The target is a bacterial PhoH-like protein domain-containing protein.

Target sequence: MSTLTVEHFEDYYDKKNEKEYSKFNKRRQRKQRTQKRDSLELRTISPMTENQSAAFALFDKGDNLMLHGVAGTGKTFISLYLALDELMNGSDLLDKIIIVRSVVPTRDIGFLPGKESEKMAVYEQPYKAICSQITNRGDGYDILKTKGKIEFISTSFIRGNTYDDSIIIIDEFQNMTDSEINSIMTRVGANSRVIVCGDFRQTDLTKPHEQSGAKLLLQLWSRMGYGNSNVEFEMNDIVRSGFVRQWIEARDEMNLV

Starting minibinder sequence: MEEPFKVFENEEEAREFLEEYALSAFPFLDEDGRKAYLVEMPDGEYYVAVKEGDKFKLYPVKQ

The two are predicted to dock like this:
């Protein structure tokens, strides 16, 4: 056993390596901490209902997708999850997700303006909650926005270039005019996909036929060959309060919407 | 990790609570195959109800 000679050489070598190892570890630890703080992982979520499964399957085919039906049925959740899964775990060519809403206070007494950012924040709350849940981080949405991976746009501010390499989520389309929908659709660019989310049934309450573009959207969707790329969500796709359920059922029985 | 806001003995009890108090509850399966609900409550806050063992637990959504 040549312990003294080996230990002396290893001791010298260890001291030199320890200094360089310390510098290397400090850089590596700092890099790892930055990655951990700024990197997001998407939870793996599976569909529970047949309609949820259909949405997943249609999205996997690569076509544009329409999700419609009763409010609160998770259309936005599924749209955002599928888009983020594709962005983070799927296509290397996809650059970002663009969420489009109408930010017009149609039922709001919003004659008193807040700052535009404050008005936008209210409309972004659902997307923040969804991202928080599916990334398991409260700042998930804000991180994605800061990295340029999610962009929230009001229909009032659609301007400029074509949206290439994007998944565009057009949310609450029943609250959009034909002109607004057309403005979005004409900006869908190369390697881009569209997910439209909304509710055709609400149009009898919230749209005199002259105001909403939802019926025309459905007609164009079918004419463009996407007639089979839609999922209608129903009340069995969600748990609703008993009062809300009774309200909706009573309106249906009275041939309202 | 977090303490639940409420614990239910089973799914039926959880669904009865959600049907009485929640504005909506969207069902999904998490990464472990557990039943879960994304819950919107009337106070404007979001919660997650998750099956954990034989019980269901309601947690606030992280902010």
């Amino acid at each position: 056993m040549s312990t003294l000679t080996v230990e002396h050489f290893e001791d010298y070598y260890d001291k030199k390596n320890e200094k360089e190892y310390s510098k290397f570890n400090k850089r590596r630890q700092r890099k790892q901490r930055t990655q951990k703080r700024d990197s997001l992982e998407l939870r793996t979520i599976s569909p529970m209902t047949e309609n949820q499964s259909a949405a997943f399957a249609l999205f996997d085919k690569g076509d544009n997708l329409m999700l419609h039906g009763v409010a609160g049925t998770g259309k936005t959740f599924i749209s955002l999850y599928l888009a983020l899964d594709e962005l983070m775990n799927g296509s290397d060519l996809l650059d970002k997700i663009i969420i489009v809403r109408s930010v017009v206070p149609t039922r709001d007494i919003g004659f008193l303006p807040g700052k535009e950012s404050e008005k936008m924040a209210v409309y972004e709350q659902p997307y923040k909650a969804i991202c928080s849940q599916i990334t398991n981080r409260g700042d998930g949405y804000d991180i994605l926005k800061t990295k340029g991976k999610i962009e929230f746009i009001s229909t009032s501010f659609i301007r400029g270039n074509t949206y290439d390499d994007s998944i565009i989520i057009i949310d609450e389309f029943q609250n959009m005019t034909d002109s607004e929908i057309n403005s979005i659709m004409t900006r869908v660019g190369a390697n881009s996909r569209v997910i439209v989310c909304g509710d055709f049934r609400q149009t009898d309450l919230t749209k005199p036929h002259e105001q909403s573009g939802a019926k025309l959207l459905l007609q164009l969707w079918s004419r463009m060959g996407y007639g089979n790329s839609n999922v209608e969500f129903e009340m069995n796709d969600i748990v609703r309060s008993g009062f809300v359920r009774q309200w909706i059922e009573a309106r249906d029985e009275m041939n309202l919407v | 990790m977090e303490e639940p806001f409420k614990v239910f003995e089973n799914e039926e009890e959880a669904r009865e609570f959600l049907e009485e108090y929640a504005l909506s509850a969207f069902p999904f399966l998490d990464e472990d195959g557990r039943k879960a609900y994304l819950v919107e409550m009337p106070d404007g806050e979001y919660y997650v109800a998750v099956k954990e063992g034989d019980k269901f637990k309601l947690y606030p959504v992280k902010q």

All structures and effects on binding described here are computational predictions, not measurements.

## Candidate 1: E20P+Y37N

In the starting design, the initial reference, binder E20 in helix 1 grazes target S241, and Y37 in strand 3 rests against target V239. With E20P+Y37N, predicted binding is weaker, and the reference stands. The binder can no longer be placed reliably. Proline may disturb the helix and asparagine may give up a hydrophobic contact, but their effects cannot be separated.

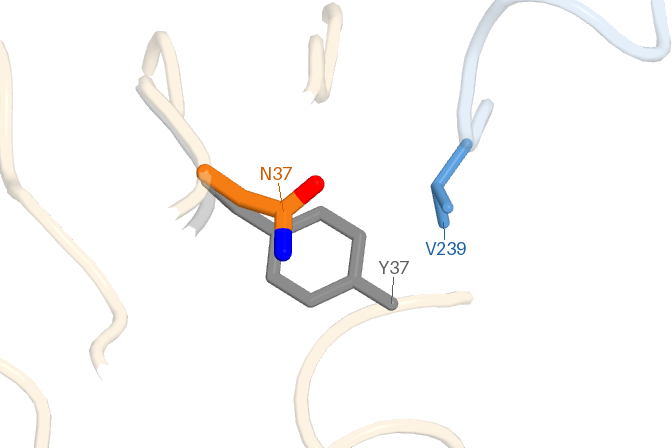
Y37N near target V239, overlaid on the reference pose, with the old side chain in gray, the new in orange and target residues in blue. Only one of the repeated predictions is pictured each time, with dashes for its possible hydrogen bonds; a bond that most other predictions lack is treated as absent in the text.

## Candidate 2: Y46D

Y46D replaces a strand 4 tyrosine that lies against target A129. The modelled interface improves greatly, and this candidate becomes the reference. D46 only brushes target S132 and Q133, but the binder shifts, bringing its F26 and P27 against target I238 while losing other contacts, including the salt bridge from its E31 to target R43. The gain may owe more to this repositioning than to any contact made by aspartate.

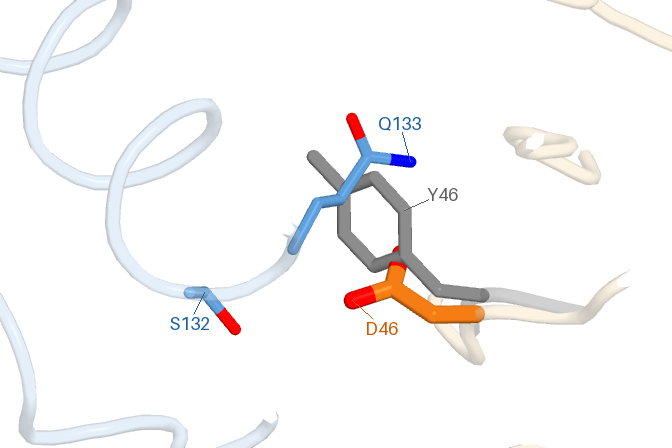
Y46D with target S132 and Q133, the earlier binder overlaid on the new pose.

## Candidate 3: L38F+D46Y

Binder L38 in strand 3 contacts target R43, F77 and Q133, while D46 skims target S132 and Q133. L38F+D46Y gives stronger predicted binding, and both mutations are carried forward. The pose shifts again: F38 settles among target F77, A129, I130 and Q133, and the restored Y46 meets target P126 and A129. The new reference differs from the start only by L38F, which suggests that an aromatic ring fills this largely hydrophobic site better than leucine does.

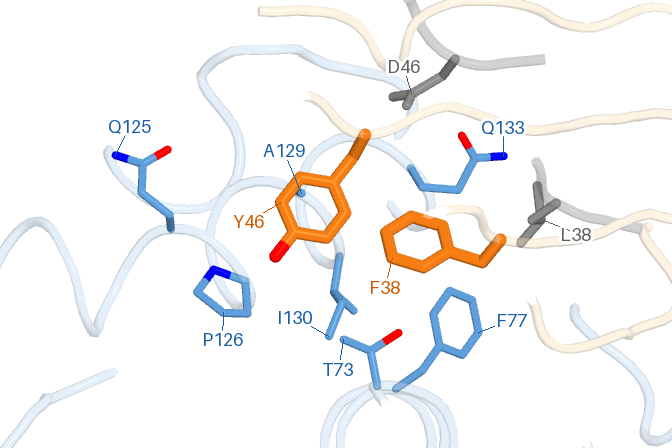
L38F+D46Y among target F77, P126, A129, I130 and Q133.

## Candidate 4: K35E+F38Y

K35E+F38Y alters two strand 3 residues: K35, which lies on target M48, and F38, which contacts target F77, A129, I130 and Q133. Predicted binding is essentially unchanged, so the reference is kept. E35 still touches M48, probably through the nonpolar part of its side chain. Y38 retains F77 and Q133 and forms a hydrogen bond to the I130 backbone, which may offset the packing it loses.

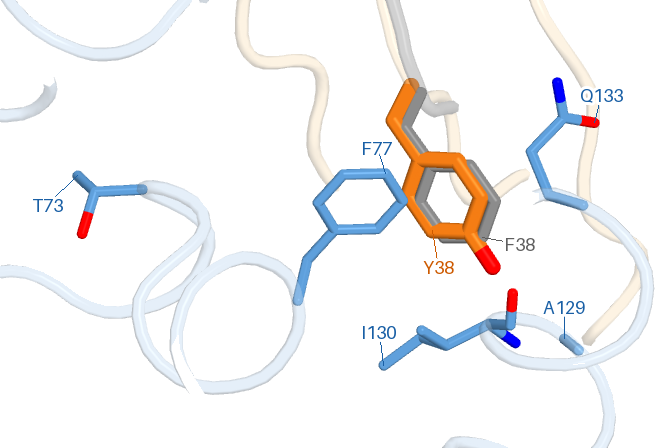
F38Y with target F77, A129, I130 and Q133.

## Candidate 5: E40R

E40R reverses the charge of a strand 3 residue that has no consistent contact with the target. The modelled interface fares about the same, and the mutation is not retained. R40 just reaches target Q125, which binder G44 and Y46 now also contact, while hydrogen bonds from binder L23 and K62 are lost. Charge at this position appears to matter little.

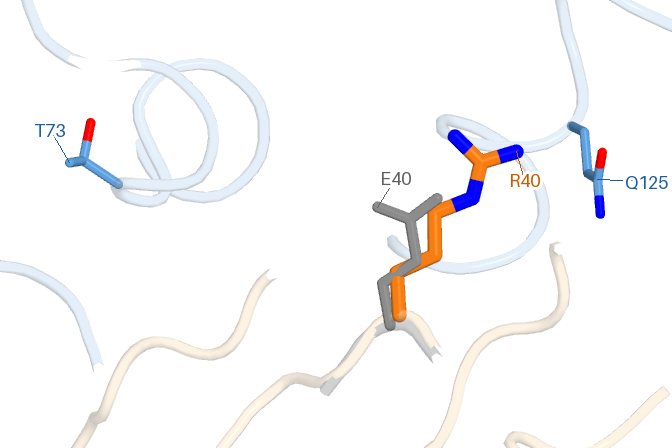
E40R beside target T73 and Q125.

## Candidate 6: E19D+K62G

Binder E19 in helix 1 touches target V239 and forms a salt bridge with R245. K62, in the binder's terminal loop, lies against target N136 and hydrogen bonds to it and to S132. The modelled interface deteriorates with E19D+K62G, and the pair is discarded. The shorter D19 trades its former partners for target S241, while G62 keeps only the backbone bond to S132. Losing either the salt bridge or the N136 contacts could be responsible.

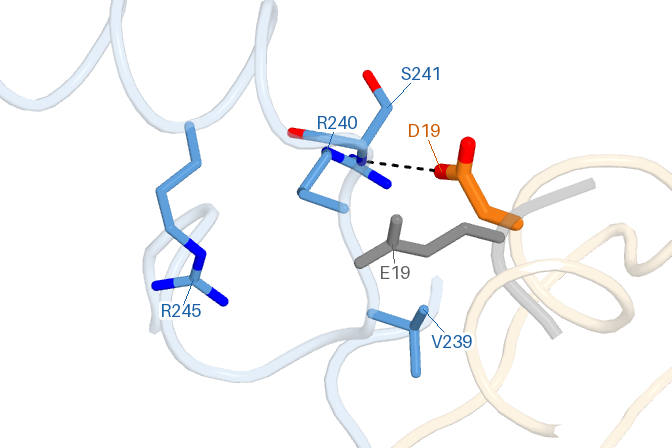
E19D with target V239, R240, S241 and R245.

## Candidate 7: K62Q

K62Q changes only the lysine that engages target S132 and N136. Predicted binding is weaker, so the reference keeps K62. Like glycine, glutamine preserves the backbone bond to S132 but loses N136. The reach and terminal amino group of lysine therefore seem useful, and their loss may also account for candidate 6.

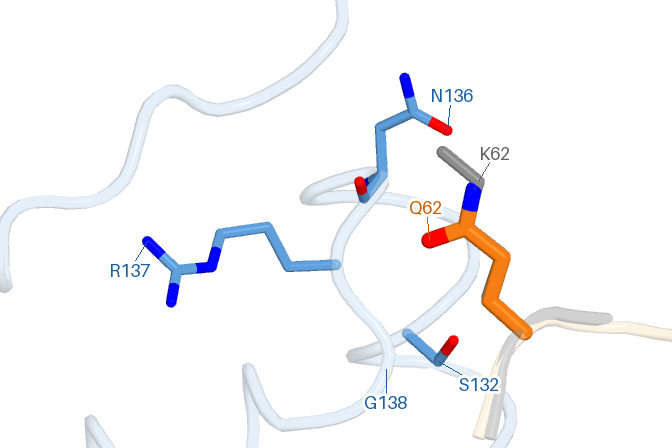
K62Q near target S132 and N136.

## Candidate 8: F28H+F38L

F28H+F38L replaces two phenylalanines: F28 in strand 2, which contacts target I45, and F38, which sits among target F77, A129, I130 and Q133. Predicted binding is much weaker, and neither mutation is kept. No dependable pose emerges. Leucine at position 38 allowed a defined complex earlier, so the smaller, more polar histidine probably adds its own cost to that of undoing L38F.

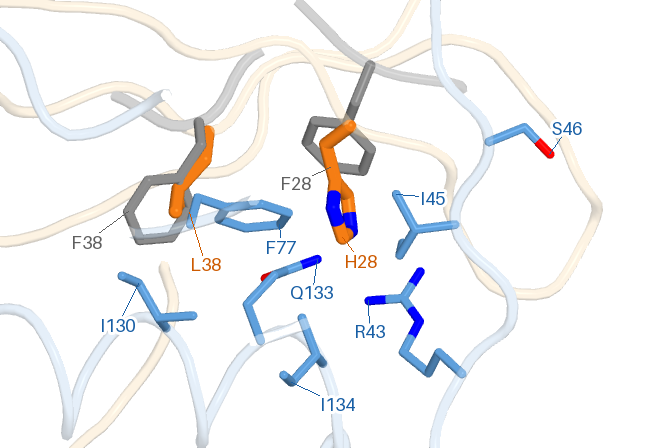
F28H+F38L overlaid on the reference pose, with target R43, I45, F77, I130 and Q133.

## Candidate 9: L18V+L29R

Binder L18 in helix 1 has only a faint contact with target V239. L29 in strand 2 pairs its backbone with target S46 and lies against S46 and M48. Under L18V+L29R the modelled interface deteriorates sharply, leaving the reference in place. V18 now packs against V239, and R29 keeps the backbone bond and M48 but loses its packing with S46. These modest changes do not fully explain the decline, although a charged side chain may suit position 29 poorly.

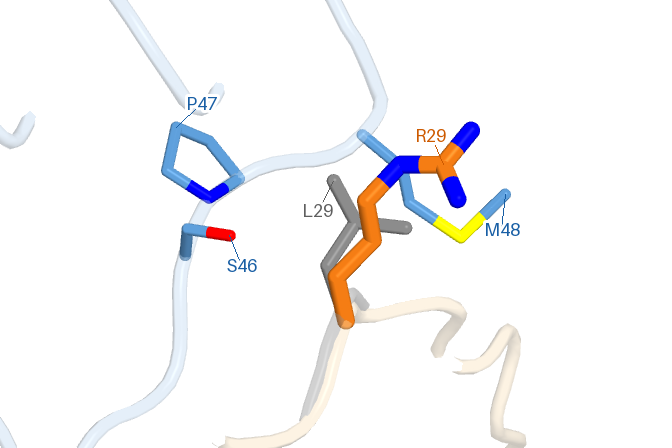
L29R alongside target S46, P47 and M48.

## Candidate 10: F28W+L29S

F28W+L29S changes neighbours in strand 2, where F28 touches target I45 and L29 touches target S46 and M48. The result is far weaker predicted binding, and the candidate is set aside. W28 spreads across target R43, I45, F77 and Q133, but the salt bridge from binder E31 to R43 disappears. S29, like arginine, keeps the backbone bond to S46 without packing against it. Crowding at position 28 or reduced hydrophobic surface at 29 could outweigh the added contacts.

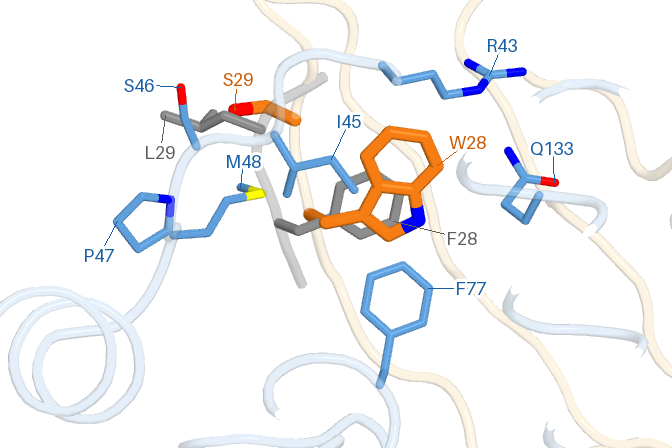
F28W+L29S with target R43, I45, S46, M48, F77 and Q133.

## Candidate 11: A25M+P27N

In strand 2, binder A25 pairs its backbone with target V239, while P27 touches target M48 and bonds through its backbone to Q52. A25M+P27N makes predicted binding much weaker and is not adopted. M25 bonds to the backbone of target G72 instead and leans on I238, and binder Y37 also loses V239. N27 adds a hydrogen bond to Q52. A small residue and a rigid proline may be what keeps this segment aligned, though neither is tested alone.

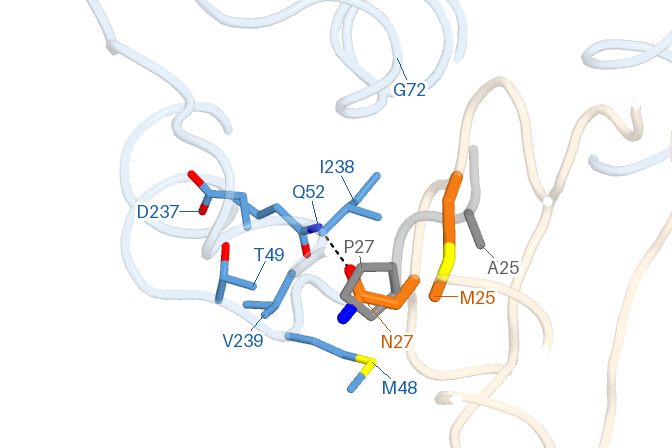
A25M+P27N among target M48, Q52, G72, I238 and V239.

## Candidate 12: V61Y

V61Y enlarges a residue in the binder's terminal loop that rests on target A129. The modelled interface deteriorates severely, so valine stays. With no reliable pose, contacts cannot explain the result, but tyrosine may be too bulky to fit against this target helix.

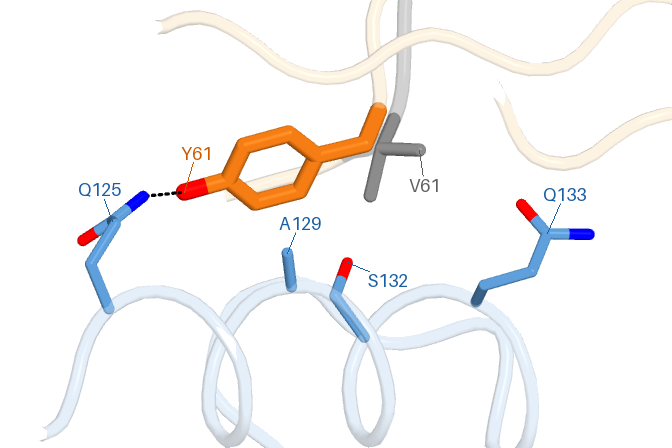
V61Y near target Q125, A129, S132 and Q133.

## Candidate 13: E19D+L23V

E19D+L23V shortens E19, the partner of target V239 and R245, and L23 in strand 2, whose backbone bonds to target R240. Predicted binding holds level, and the reference is unchanged. D19 contacts target R240 and S241, bonding to the S241 backbone, while V23 only skims R240. The R245 salt bridge thus appears dispensable, which supports K62G as the likelier cost in candidate 6.

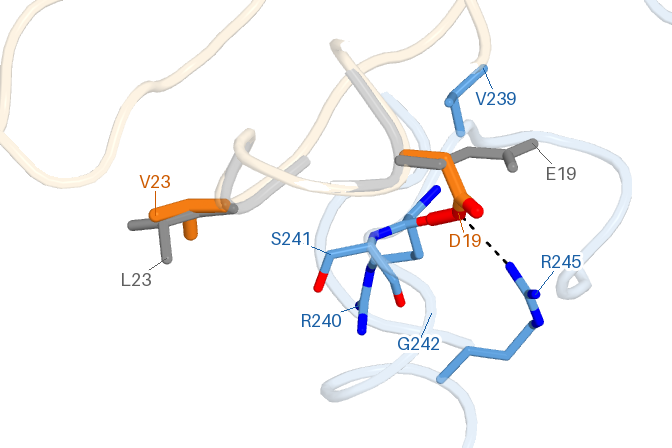
E19D+L23V with target V239, R240, S241 and R245, the earlier binder overlaid on the new pose.

## Candidate 14: S24E+L29W

S24E+L29W enlarges two strand 2 residues: S24, which touches target G72, and L29, which covers target S46 and M48. Predicted binding is stronger, and this candidate becomes the reference. E24 lies against target A71 and I238 and hydrogen bonds to the backbone of T73 and G74. W29 preserves the contacts of leucine, and binder F26 gains target Q52 and I78 while losing T73. Backbone amides at the start of a helix suit a carboxylate, and tryptophan offers a broad nonpolar face, so either mutation or both may contribute.

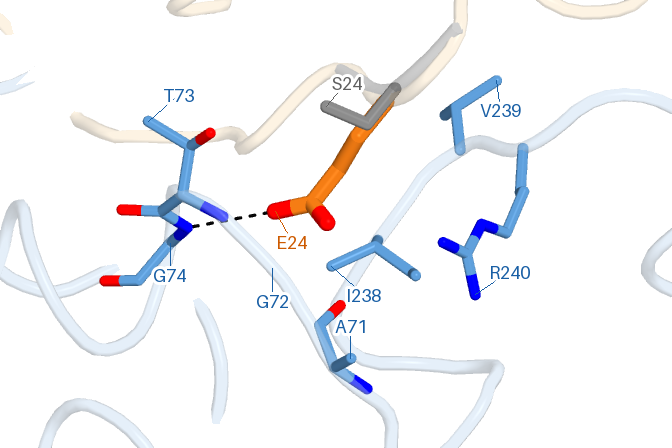
S24E with target A71, G72, T73, G74 and I238.

## Candidate 15: E19K+F26Q

In the new reference, binder E19 pairs its backbone with target G242, and F26 in strand 2 nestles among target Q52, G74, F77, I78 and F233. With E19K+F26Q the modelled interface deteriorates greatly, and both mutations are dropped. K19 maintains the backbone bond, whereas Q26 touches only G74, bonding to its backbone, and binder E24 loses G74 and I238. Vacating the hydrophobic pocket is the likelier cause, although the charge reversal may contribute.

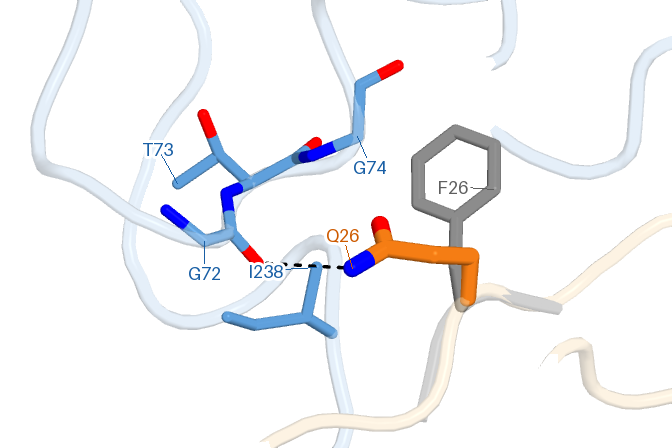
F26Q with target G72, T73, G74 and I238, the earlier binder overlaid on the new pose.

## Candidate 16: A36G+F38P

A36G+F38P affects strand 3, where A36 grazes target M48 and F38 contacts target T73, F77, A129, I130 and Q133. Predicted binding is far weaker, and the reference remains. The complex cannot be modelled with confidence. Glycine and proline both tend to destabilize strands, and proline also removes the aromatic ring, so the fold and the interface may suffer together.

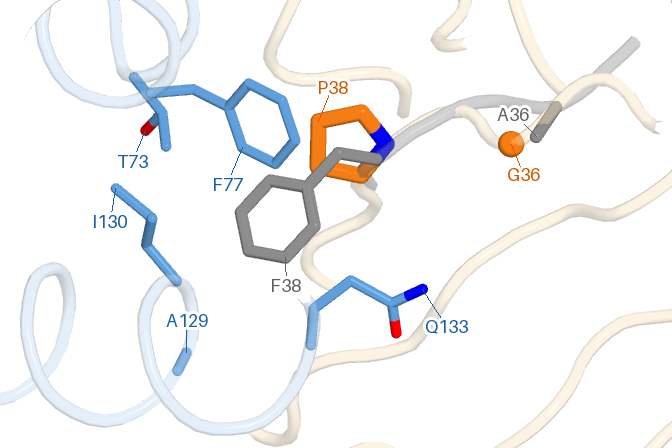
A36G+F38P overlaid on the reference pose, with target T73, F77, A129, I130 and Q133.

## Candidate 17: A36R+Y46R

A36R+Y46R replaces A36, in light contact with target M48, and Y46, which rests on target P126 and A129. The modelled interface deteriorates markedly, and the mutations are not kept. The pose shifts, with R46 still touching P126 and A129 and R36 lying close to target R43. Repulsion between R36 and R43 is a plausible cause, but a cost from Y46R cannot be excluded.

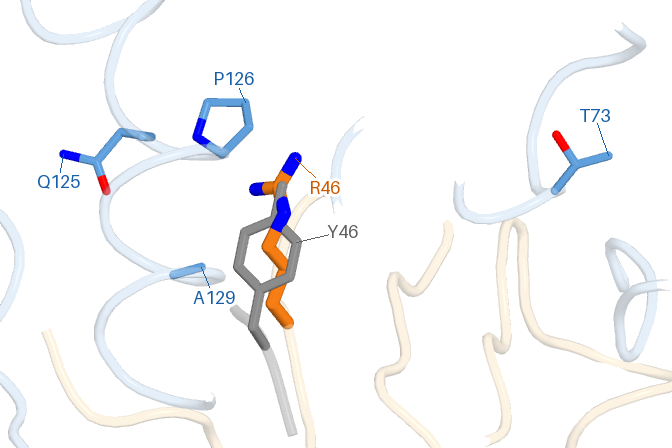
Y46R beside target T73, Q125, P126 and A129.

## What the target favors

The best design is candidate 14, which carries S24E+L29W+L38F relative to the start. Its predicted binding is much stronger than that of the starting design, and its interface is modelled with confidence.

Final minibinder sequence: MEEPFKVFENEEEAREFLEEYALEAFPFWDEDGRKAYFVEMPDGEYYVAVKEGDKFKLYPVKQ

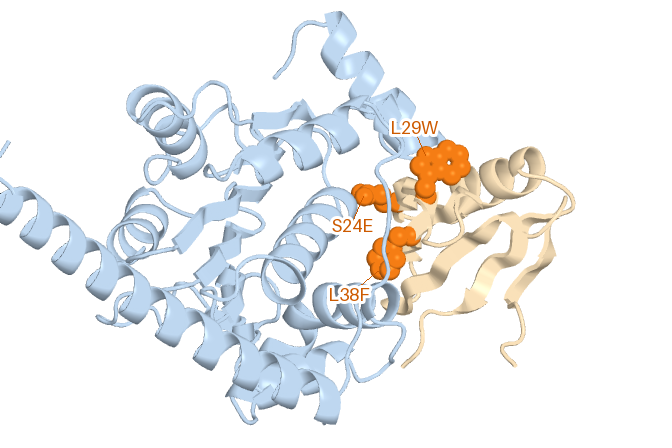
The final complex, with the target in pale blue, the binder in pale orange and the side chains changed by S24E+L29W+L38F as orange spheres.

The predictions favor a binder whose strand 2 and following loop pair with the target backbone, joining binder positions 25, 29 and 31 to target V239, S46 and T44. Hydrophobic side chains fill in around these bonds: phenylalanine at 26 for the pocket lined by target F77, I78 and F233, phenylalanine at 28 for target I45, and leucine or tryptophan at 29 over target M48. Position 38 does best with an aromatic ring, with tyrosine apparently tolerated in place of phenylalanine. The favored polar contacts come from lysine at 62, reaching target N136, and glutamate at 24, facing the target T73 and G74 backbone, although the glutamate is tested only alongside W29. Binder positions 35 and 40 appear to accept either charge.

The predictions argue against tyrosine at binder position 61 and against losing K62. Less certainly, because the mutations come in pairs, they also disfavor polar replacements at 26, 28 and 29, extra bulk at 25 or 28, loss of P27, positive charge near target R43, and proline or glycine introduced into strand 3. Additional contacts alone do not ensure stronger predicted binding; the favored changes suit the local chemistry while preserving the backbone pairing.